The binder covers a patch of loops and short stretches of strand on the DsbD N-terminal domain-containing thiol:disulfide interchange protein of an Acidobacteriota bacterium. The patch offers exposed hydrophobic side chains, a few charges and a run of backbone open to hydrogen bonding.

Target sequence: MPIMWCALIAMVLTAAPIETMHVKVATSVKDAATRRATLVVDVEPKPRMHVYAPGQPGFIVVSLTLEKDPAFTAAAPKFPKPEKIVFAPLNETQLVYAKPFRIVQDVTRTSRGPLTIKGTLRYQACDDTVCYRPTNVPLEWTVR

Starting 70-residue minibinder: GDWIVVRPKELPDVQIAGRTLDDVISKLLDHLDYVAEELAKGVEYEVITEDPEDKERVEKFIEEIRKAVQ

Structure prediction before any mutation:
Amino acid sequence: MPIMWCALIAMVLTAAPIETMHVKVATSVKDAATRRATLVVDVEPKPRMHVYAPGQPGFIVVSLTLEKDPAFTAAAPKFPKPEKIVFAPLNETQLVYAKPFRIVQDVTRTSRGPLTIKGTLRYQACDDTVCYRPTNVPLEWTVR
Amino acid sequence: GDWIVVRPKELPDVQIAGRTLDDVISKLLDHLDYVAEELAKGVEYEVITEDPEDKERVEKFIEEIRKAVQ
């Protein structure tokens, strides 16, 4: 009983998706070759939410920033093609993600062995009538 | 016309849209602590609407919050 409870707590803390008031966020690693890996962030806006995509002026757009560490170098993160919506209150065309989307970032590590990479997802979310304060989501990946 | 929009002039942050004065005031109250913090920092808000009476009333409400945090 106590050992199973402790193991479940540890697994929940390391594996659970991150949820905010506006989005669900999950991290993973793919293409983990000798020294190269792809960091993955899967973002799901909650119902009636959207986040601003790169290229949208006047808002905090989605960004991914890795904490610097001499153990790796990183390419720029890649963002998918945004959706266009019309924001009715101002009759403005806006670039957003209103559906699940994936951010990828290629990294090259300087040594072998397990590496923990930390980063921050930053976004600004809106519903039909309210745009909320920008939010930072701390993220972590383990690259083996 | 049909909308009243309240947003910061310079930085993207909390933005509120509503179709009536009461709706906008209610939403401003829902975010009051944050709007008050931003006003205390000197952030200026703009009110975008085609109705000058609504514009004036919302601007006065924001000014009262600003006075309360000085």
């Amino acid at each position: 009983m106590p050992i199973m409870w402790c193991a479940l707590i540890a697994m929940v803390l390391t594996a659970a998706p991150i949820e905010t008031m506006h989005v669900k966020v999950a991290t993973s690693v793919k293409d983990a070759a000798t020294r190269r890996a792809t960091l993955v962030v899967d973002v799901e806006p909650k119902p009636r939410m959207h986040v601003y995509a790169p290229g949208q002026p006047g808002f905090i757009v989605v960004s991914l920033t890795l904490e610097k560490d001499p153990a790796f170098t990183a390419a720029a993160p890649k963002f998918p093609k945004p959706e266009k919506i019309v924001f009715a209150p101002l009759n403005e065309t806006q670039l957003v993600y209103a559906k699940p989307f994936r951010i990828v970032q290629d990294v090259t590590r300087t040594s072998r062995g397990p590496l923990t990479i930390k980063g921050t997802l930053r976004y600004q979310a809106c519903d039909d009538t309210v745009c909320y304060r920008p939010t930072n989501v701390p993220l972590e990946w383990t690259v083996r | 016309g049909d909308w009243i929009v309240v947003r910061p002039k310079e930085l993207p942050d909390v933005q509120i849209a509503g179709r009536t004065l009461d709706d906008v005031i209610s939403k401003l109250l829902d975010h009051l602590d944050y709007v008050a913090e931003e006003l205390a920092k000197g952030v200026e808000y703009e009110v975008i609407t085609e109705d000058p009476e609504d514009k004036e009333r919302v601007e006065k409400f924001i000014e009262e919050i600003r006075k309360a945090v000085q």

All structures and binding effects here are computed, not measured. At the start, binder Q15 and A17, on the second strand, pair with the backbone of target C131 and T129. Binder W3, V5 and I48 gather around target P89 and L90, while the first helix reaches target V130 and R133. Changes always refer to the binder, and each mutant is built on the current lead, the best design so far.

D13N/A17E alters a loop aspartate whose backbone bonds to target Q124 and the strand alanine lying against target P89 and T129. The predicted effect on binding is strongly unfavorable. The mutant cannot be placed reliably on the target. A charged side chain may disrupt the strand pairing, although the two changes cannot be separated.

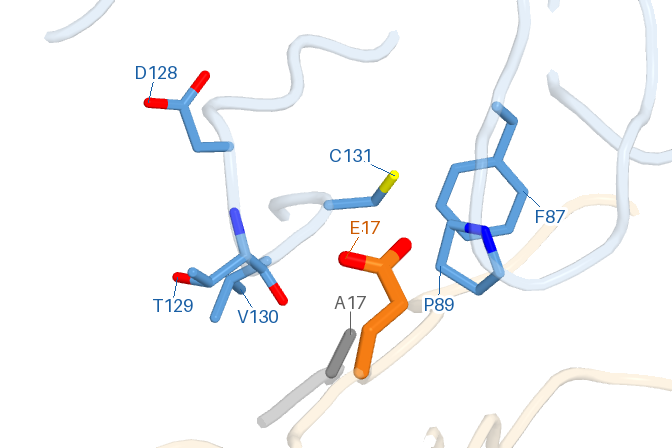
A17E near target F87, P89 and T129, with the old side chain gray, the new one orange and target residues blue. In every panel, a dashed line is a polar contact in that particular model; the description keeps to bonds found in a majority of the models.

P12R/T49S replaces a loop proline resting on target G58, F59 and I60, and a loop threonine with no lasting target contact. With these changes, predicted binding should strengthen, and the mutant becomes the current lead. Binder R12 only grazes target G58 and Q124, but binder Q15 now meets target F87. Removing the proline may let the adjoining strand settle better, though neither change is tested alone.

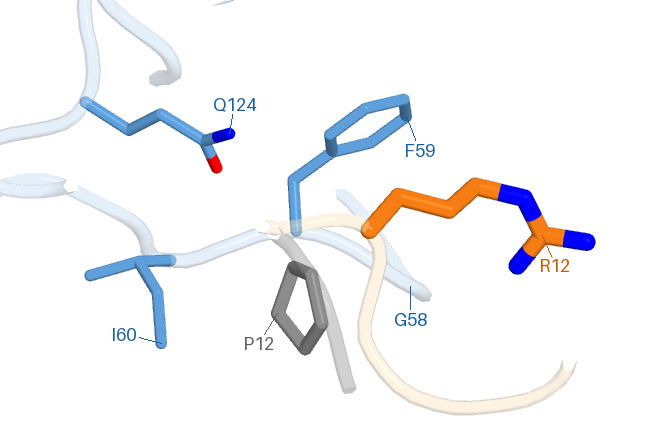
P12R beside target G58, F59, I60 and Q124.

V5N/E37N changes a first-strand valine touching target P89 and L90, and a first-helix glutamate salt-bridged to target R133. One would expect it to bind more weakly than the current lead. Binder N5 keeps both neighbors and bonds to the backbone of target P89, but the salt bridge goes, as does the packing of binder Q15 and I48. The new hydrogen bond probably cannot repay those losses.

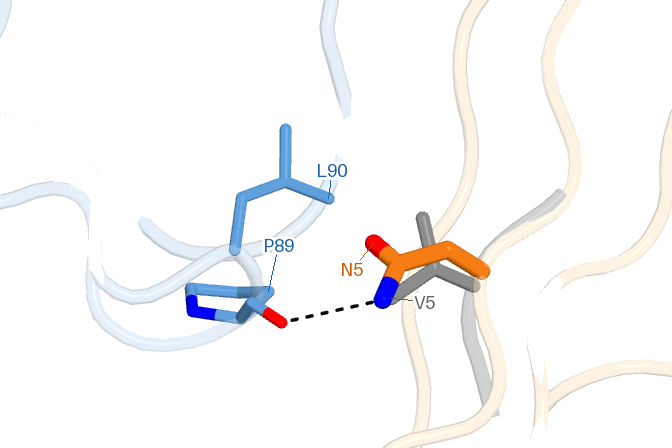
V5N beside target P89 and L90.

W3Y/R12L exchanges the loop tryptophan lying on target P89 and T129, and the arginine brushing target G58 and Q124. Modelling suggests poorer binding. Binder L12 makes a backbone hydrogen bond with target G58, but binder Y3 reaches only target P89, and binder I48 leaves target L90. The smaller ring may cover this surface less well.

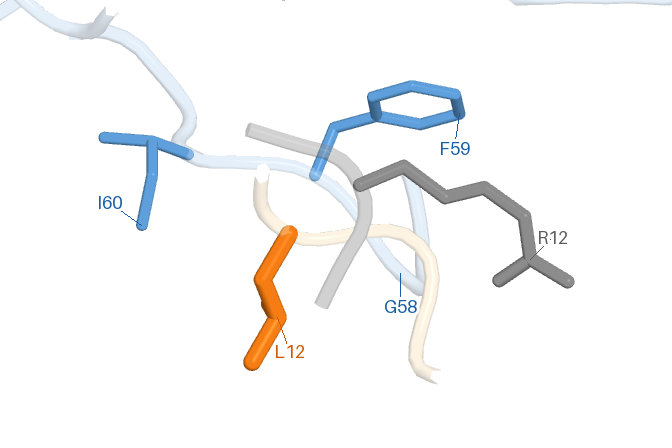
R12L near target G58, F59 and I60.

L11K replaces a loop leucine that sits against target G58 and F59. The computed call on binding is strongly favorable, and the change joins P12R/T49S in the current lead. The lysine itself only skims target G58, while binder Y34 gains target P134. In this design, binder R12 also lies against target G58 and F59 and forms a salt bridge with target E92. Lysine is comfortable in solvent, so it may help indirectly by letting the loop rearrange.

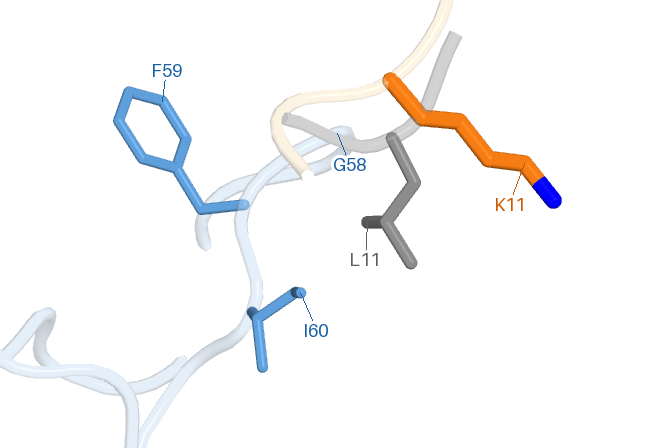
L11K near target G58, F59 and I60.

K11P/Q15N/I16T/K27E alters the lysine near target G58, the glutamine on target F87 and C131, a strand isoleucine grazing target T129, and a helix lysine that bonds to target T129 and touches V130. Once it is applied, modelled binding should weaken sharply. Binder P11 meets target I60, but binder N15 loses the backbone bond to target C131, T16 makes only glancing contact, and E27 has no bond to target T129. Loosened strand pairing is a plausible cause.

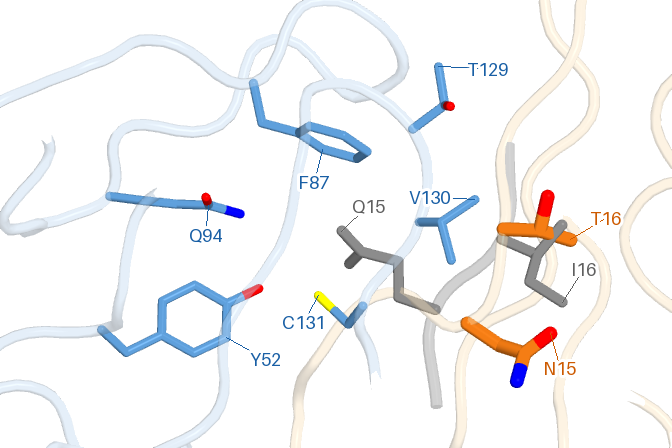
Q15N and I16T near target F87, T129, V130 and C131.

R7Q/I16L changes a first-strand arginine that lies on target L90 and pairs with target E92, along with the isoleucine near target T129. Much weaker binding than the current lead's is expected. Binder L16 reaches target V130, but binder Q7 has no salt bridge, and binder H31, Y34 and E37 all lose contacts. The missing charge and a disturbed helix may both contribute.

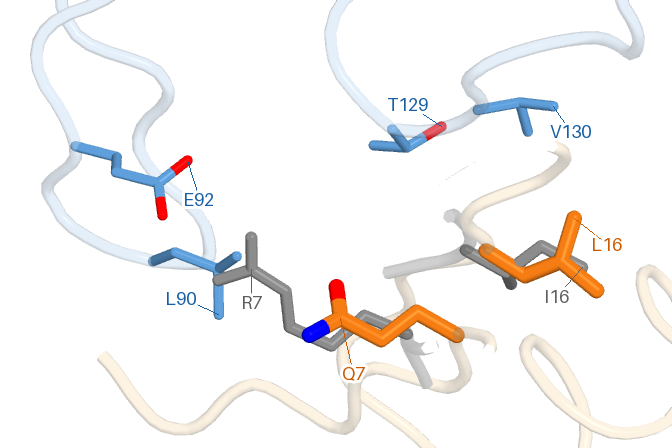
R7Q and I16L with target L90, E92, T129 and V130.

R7L/R12I removes both arginines that pair with target E92, the first also touching target L90 and the second G58 and F59. The calculation points to far poorer binding. Binder L7 has no stable partner, and binder I12 stays on target G58 and F59 without the backbone bond. Binder Q15 and H31 also lose packing. Hydrophobic side chains apparently cannot stand in for charge pairing here.

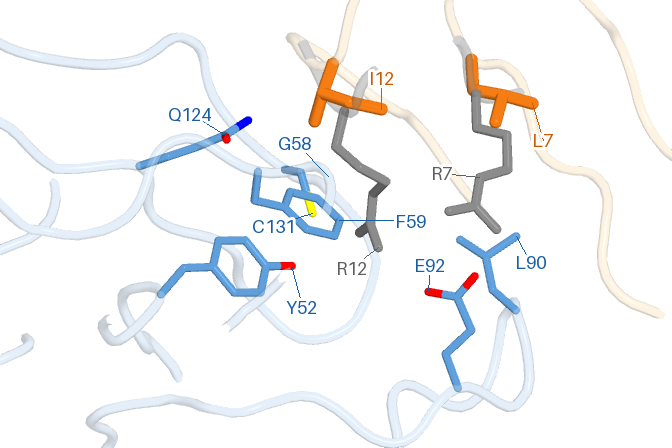
R12I and R7L with target G58, F59, L90 and E92.

R7D/Y34W replaces the arginine on target L90 and E92, and a first-helix tyrosine lying along target Y132, R133 and P134. The prediction for binding is strongly unfavorable. Binder D7 disengages, W34 no longer reaches target P134, and binder K27 and I48 lose packing. Aspartate is likely repelled by target E92, though the larger ring may add its own cost.

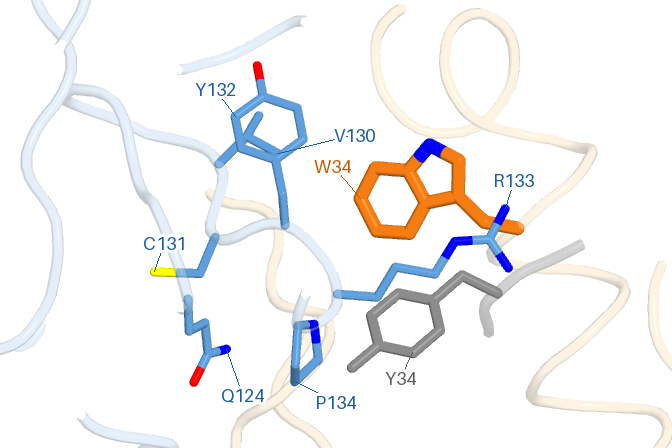
Y34W beside target Y132, R133 and P134.

A17V/Y34N changes the alanine against target P89 and T129, and the tyrosine spanning target Y132 to P134. With both applied, predicted binding should fall steeply. No dependable bound arrangement emerges, so contacts cannot explain the result. On chemical grounds, asparagine would offer much less surface than the aromatic ring.

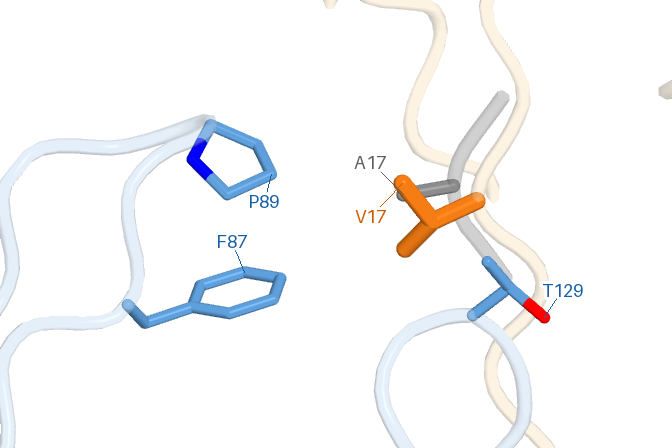
A17V near target F87, P89 and T129.

K11Q/R12L/A17F/D33E alters the lysine skimming target G58, the arginine on target G58, F59 and E92, the alanine on target P89 and T129, and a helix aspartate grazing target R133. One would expect a weaker binder than the current lead. Binder F17 adds target F87 and L90 while keeping its backbone bond, and binder L12 covers target G58 to I60. Binder Q11 and E33 make no lasting contact. The salt bridges from binder positions 7 and 12 both vanish, which may outweigh the added hydrophobic packing.

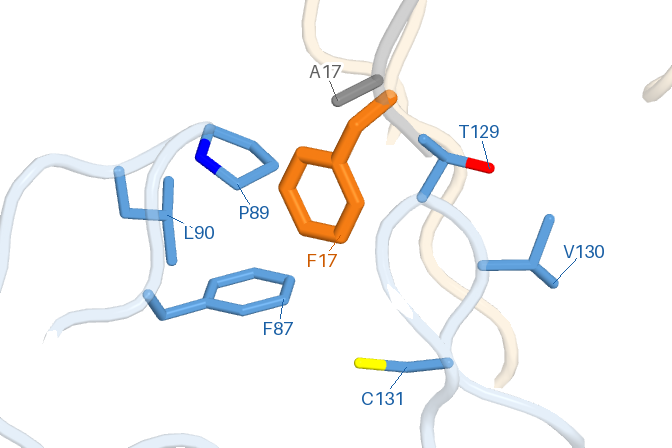
A17F among target F87, P89, L90 and T129.

W3Y/R12L/K27A/H31E replaces the tryptophan on target P89 and T129, the arginine on target G58, F59 and E92, the lysine on target T129 and V130, and a first-helix histidine on target V130 and Y132. Modelling suggests much poorer binding. Binder E31 pairs with target R133, but binder E37 stops doing so. Binder Y3 and A27 miss target T129, and binder L12 cannot pair with target E92, so several losses probably add up.

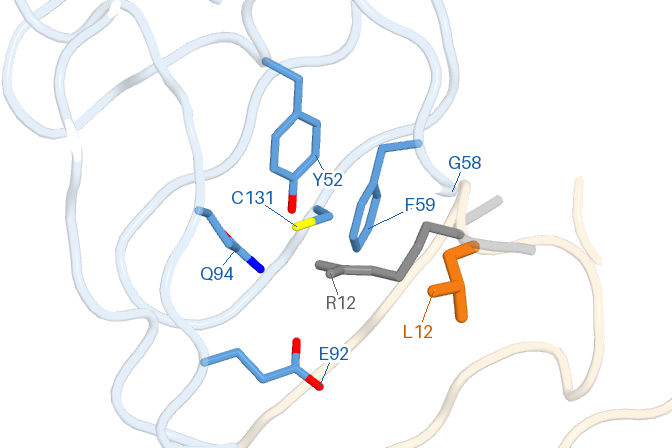
R12L near target G58, F59 and E92.

Q15S/H31Q changes the glutamine against target F87 and C131, and the histidine against target V130 and Y132. The computed call on binding is neutral, and the current lead stays. Binder S15 gives up the packing but keeps the backbone bond to target C131, while binder Q31 retains target Y132. This suggests that the backbone matters more than the side chain at position 15.

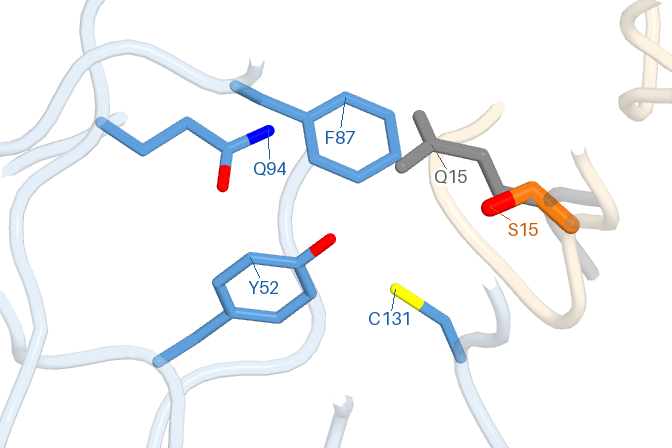
Q15S near target Y52, F87, Q94 and C131.

P8S/E10N/D13S/F61L alters the aspartate whose backbone bonds to target Q124, plus first-strand, loop and second-helix residues with no lasting target contact. When these changes are applied, predicted binding should strengthen, and all four pass into the current lead. Binder S13 keeps the same bond, and the others remain off the interface. The contacts do not explain the gain, which might come from the binder's own conformation.

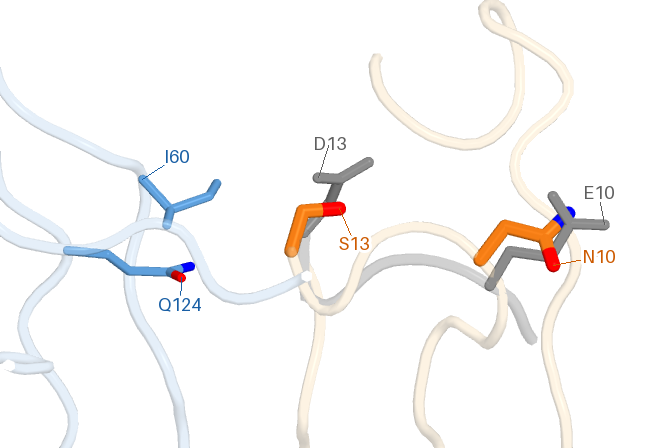
D13S and E10N with target I60 and Q124.

V5T/R12D/A17L/K27L replaces the valine on target L90, the arginine on target G58, F59 and E92, and the alanine and lysine that both bond to target T129. It is expected to bind far more weakly than the current lead. The binder shifts. Its T5 still touches target L90, but its D12 only grazes target G58. Binder L17 turns to target F87 and C131 and binder L27 holds only target V130, with neither bonded to T129. Charge reversal near target E92 and broken strand pairing are both likely costs.

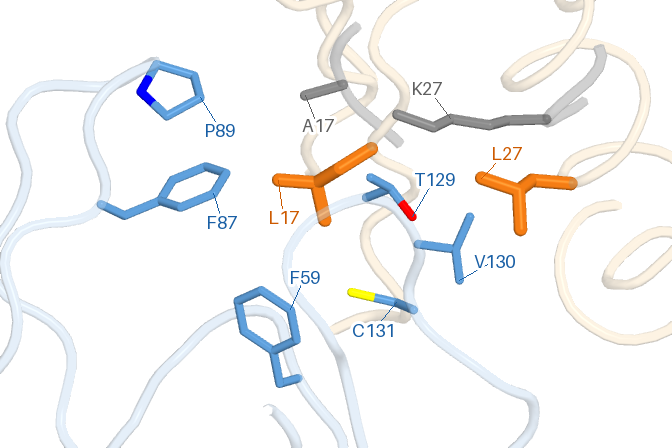
A17L and K27L with target F87, T129, V130 and C131.

S13R/A17V/K27L/D54L changes the serine bonded to target Q124, the alanine and lysine bonded to target T129, and a second-helix aspartate off the interface. The calculation indicates poorer binding. Binder R13 gains target G58 and F59, binder V17 keeps its backbone bond but trades target P89 for F87, and binder L54 stays clear. Binder L27 cannot make the lysine's hydrogen bond, and binder R12 loses target E92, perhaps displaced by the neighboring arginine.

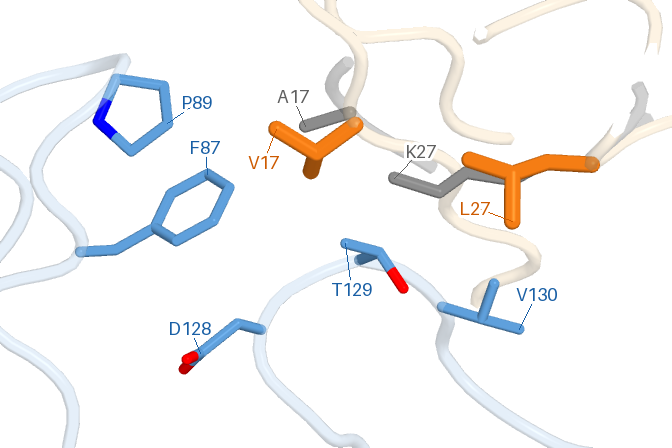
A17V and K27L with target F87, P89, T129 and V130.

K11R/Q15Y exchanges the loop lysine, now resting on target I60, and the glutamine on target F87 and C131. Its predicted effect on binding is unfavorable. Binder Y15 spreads over target F59, F87, C126 and T129 to C131, and bonds to the backbone of target D127. Binder R11 pairs with target E92, while binder R12 loses that salt bridge and its packing. The added contacts may not compensate for unseating R12.

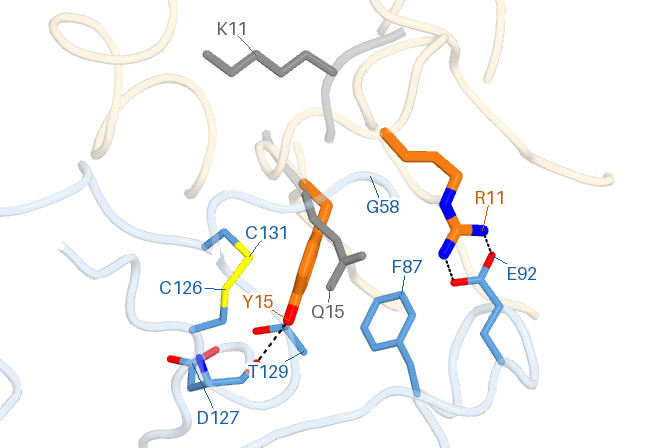
Q15Y and K11R with target G58, F87, E92, D127 and C131.

H31Y replaces the helix histidine that lies against target V130 and Y132. With this change, modelled binding should weaken. The tyrosine touches the same residues, so the contacts give no explanation. Its larger ring may simply fit less well.

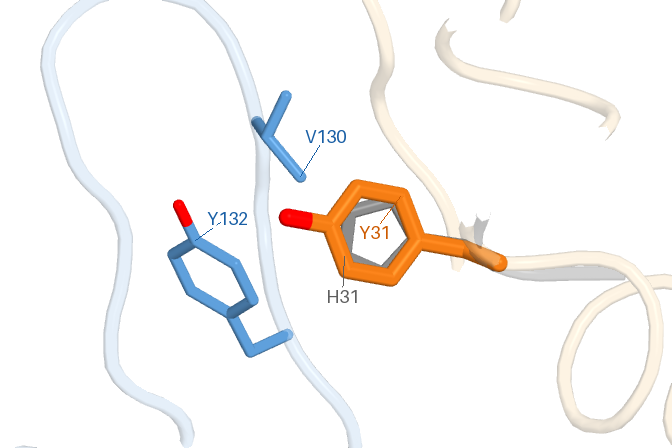
H31Y beside target V130 and Y132.

The best design overall carries P8S/E10N/L11K/P12R/D13S/T49S/F61L. Its interface is confidently modelled, and it is predicted to bind far better than the starting design.

Final sequence: GDWIVVRSKNKRSVQIAGRTLDDVISKLLDHLDYVAEELAKGVEYEVISEDPEDKERVEKLIEEIRKAVQ

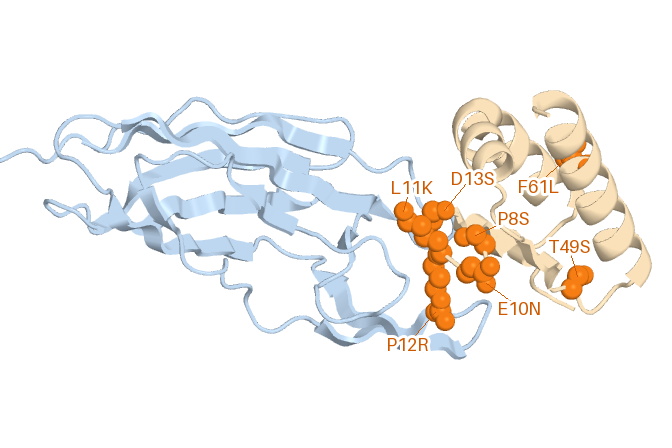
The whole final complex, with the target pale blue, the binder pale orange and side chains that differ from the start as orange spheres.

The predictions favor a binder whose positions 15 and 17 pair with the backbone of target C131 and T129. Glutamine suits position 15, with serine apparently tolerated, and alanine suits 17. They also favor arginines at binder positions 7 and 12, facing target E92. Lysine over leucine at position 11 is the clearest single gain, though it probably acts indirectly.

Around this core, the favored design covers target P89 and L90 with hydrophobic binder residues W3, V5 and I48. On its first helix, K27 donates a hydrogen bond to target T129, H31 fits against target V130 and Y132, Y34 lays its ring on target R133 and P134, and E37 answers the charge of target R133.

The predictions argue against tyrosine at binder position 31. Less directly, because the changes come in combination, they argue against replacing binder R7, R12 or K27, enlarging A17, or swapping out W3 or Y34. Extra contacts tend not to pay when they come at the expense of the strand pairing or the existing salt bridges.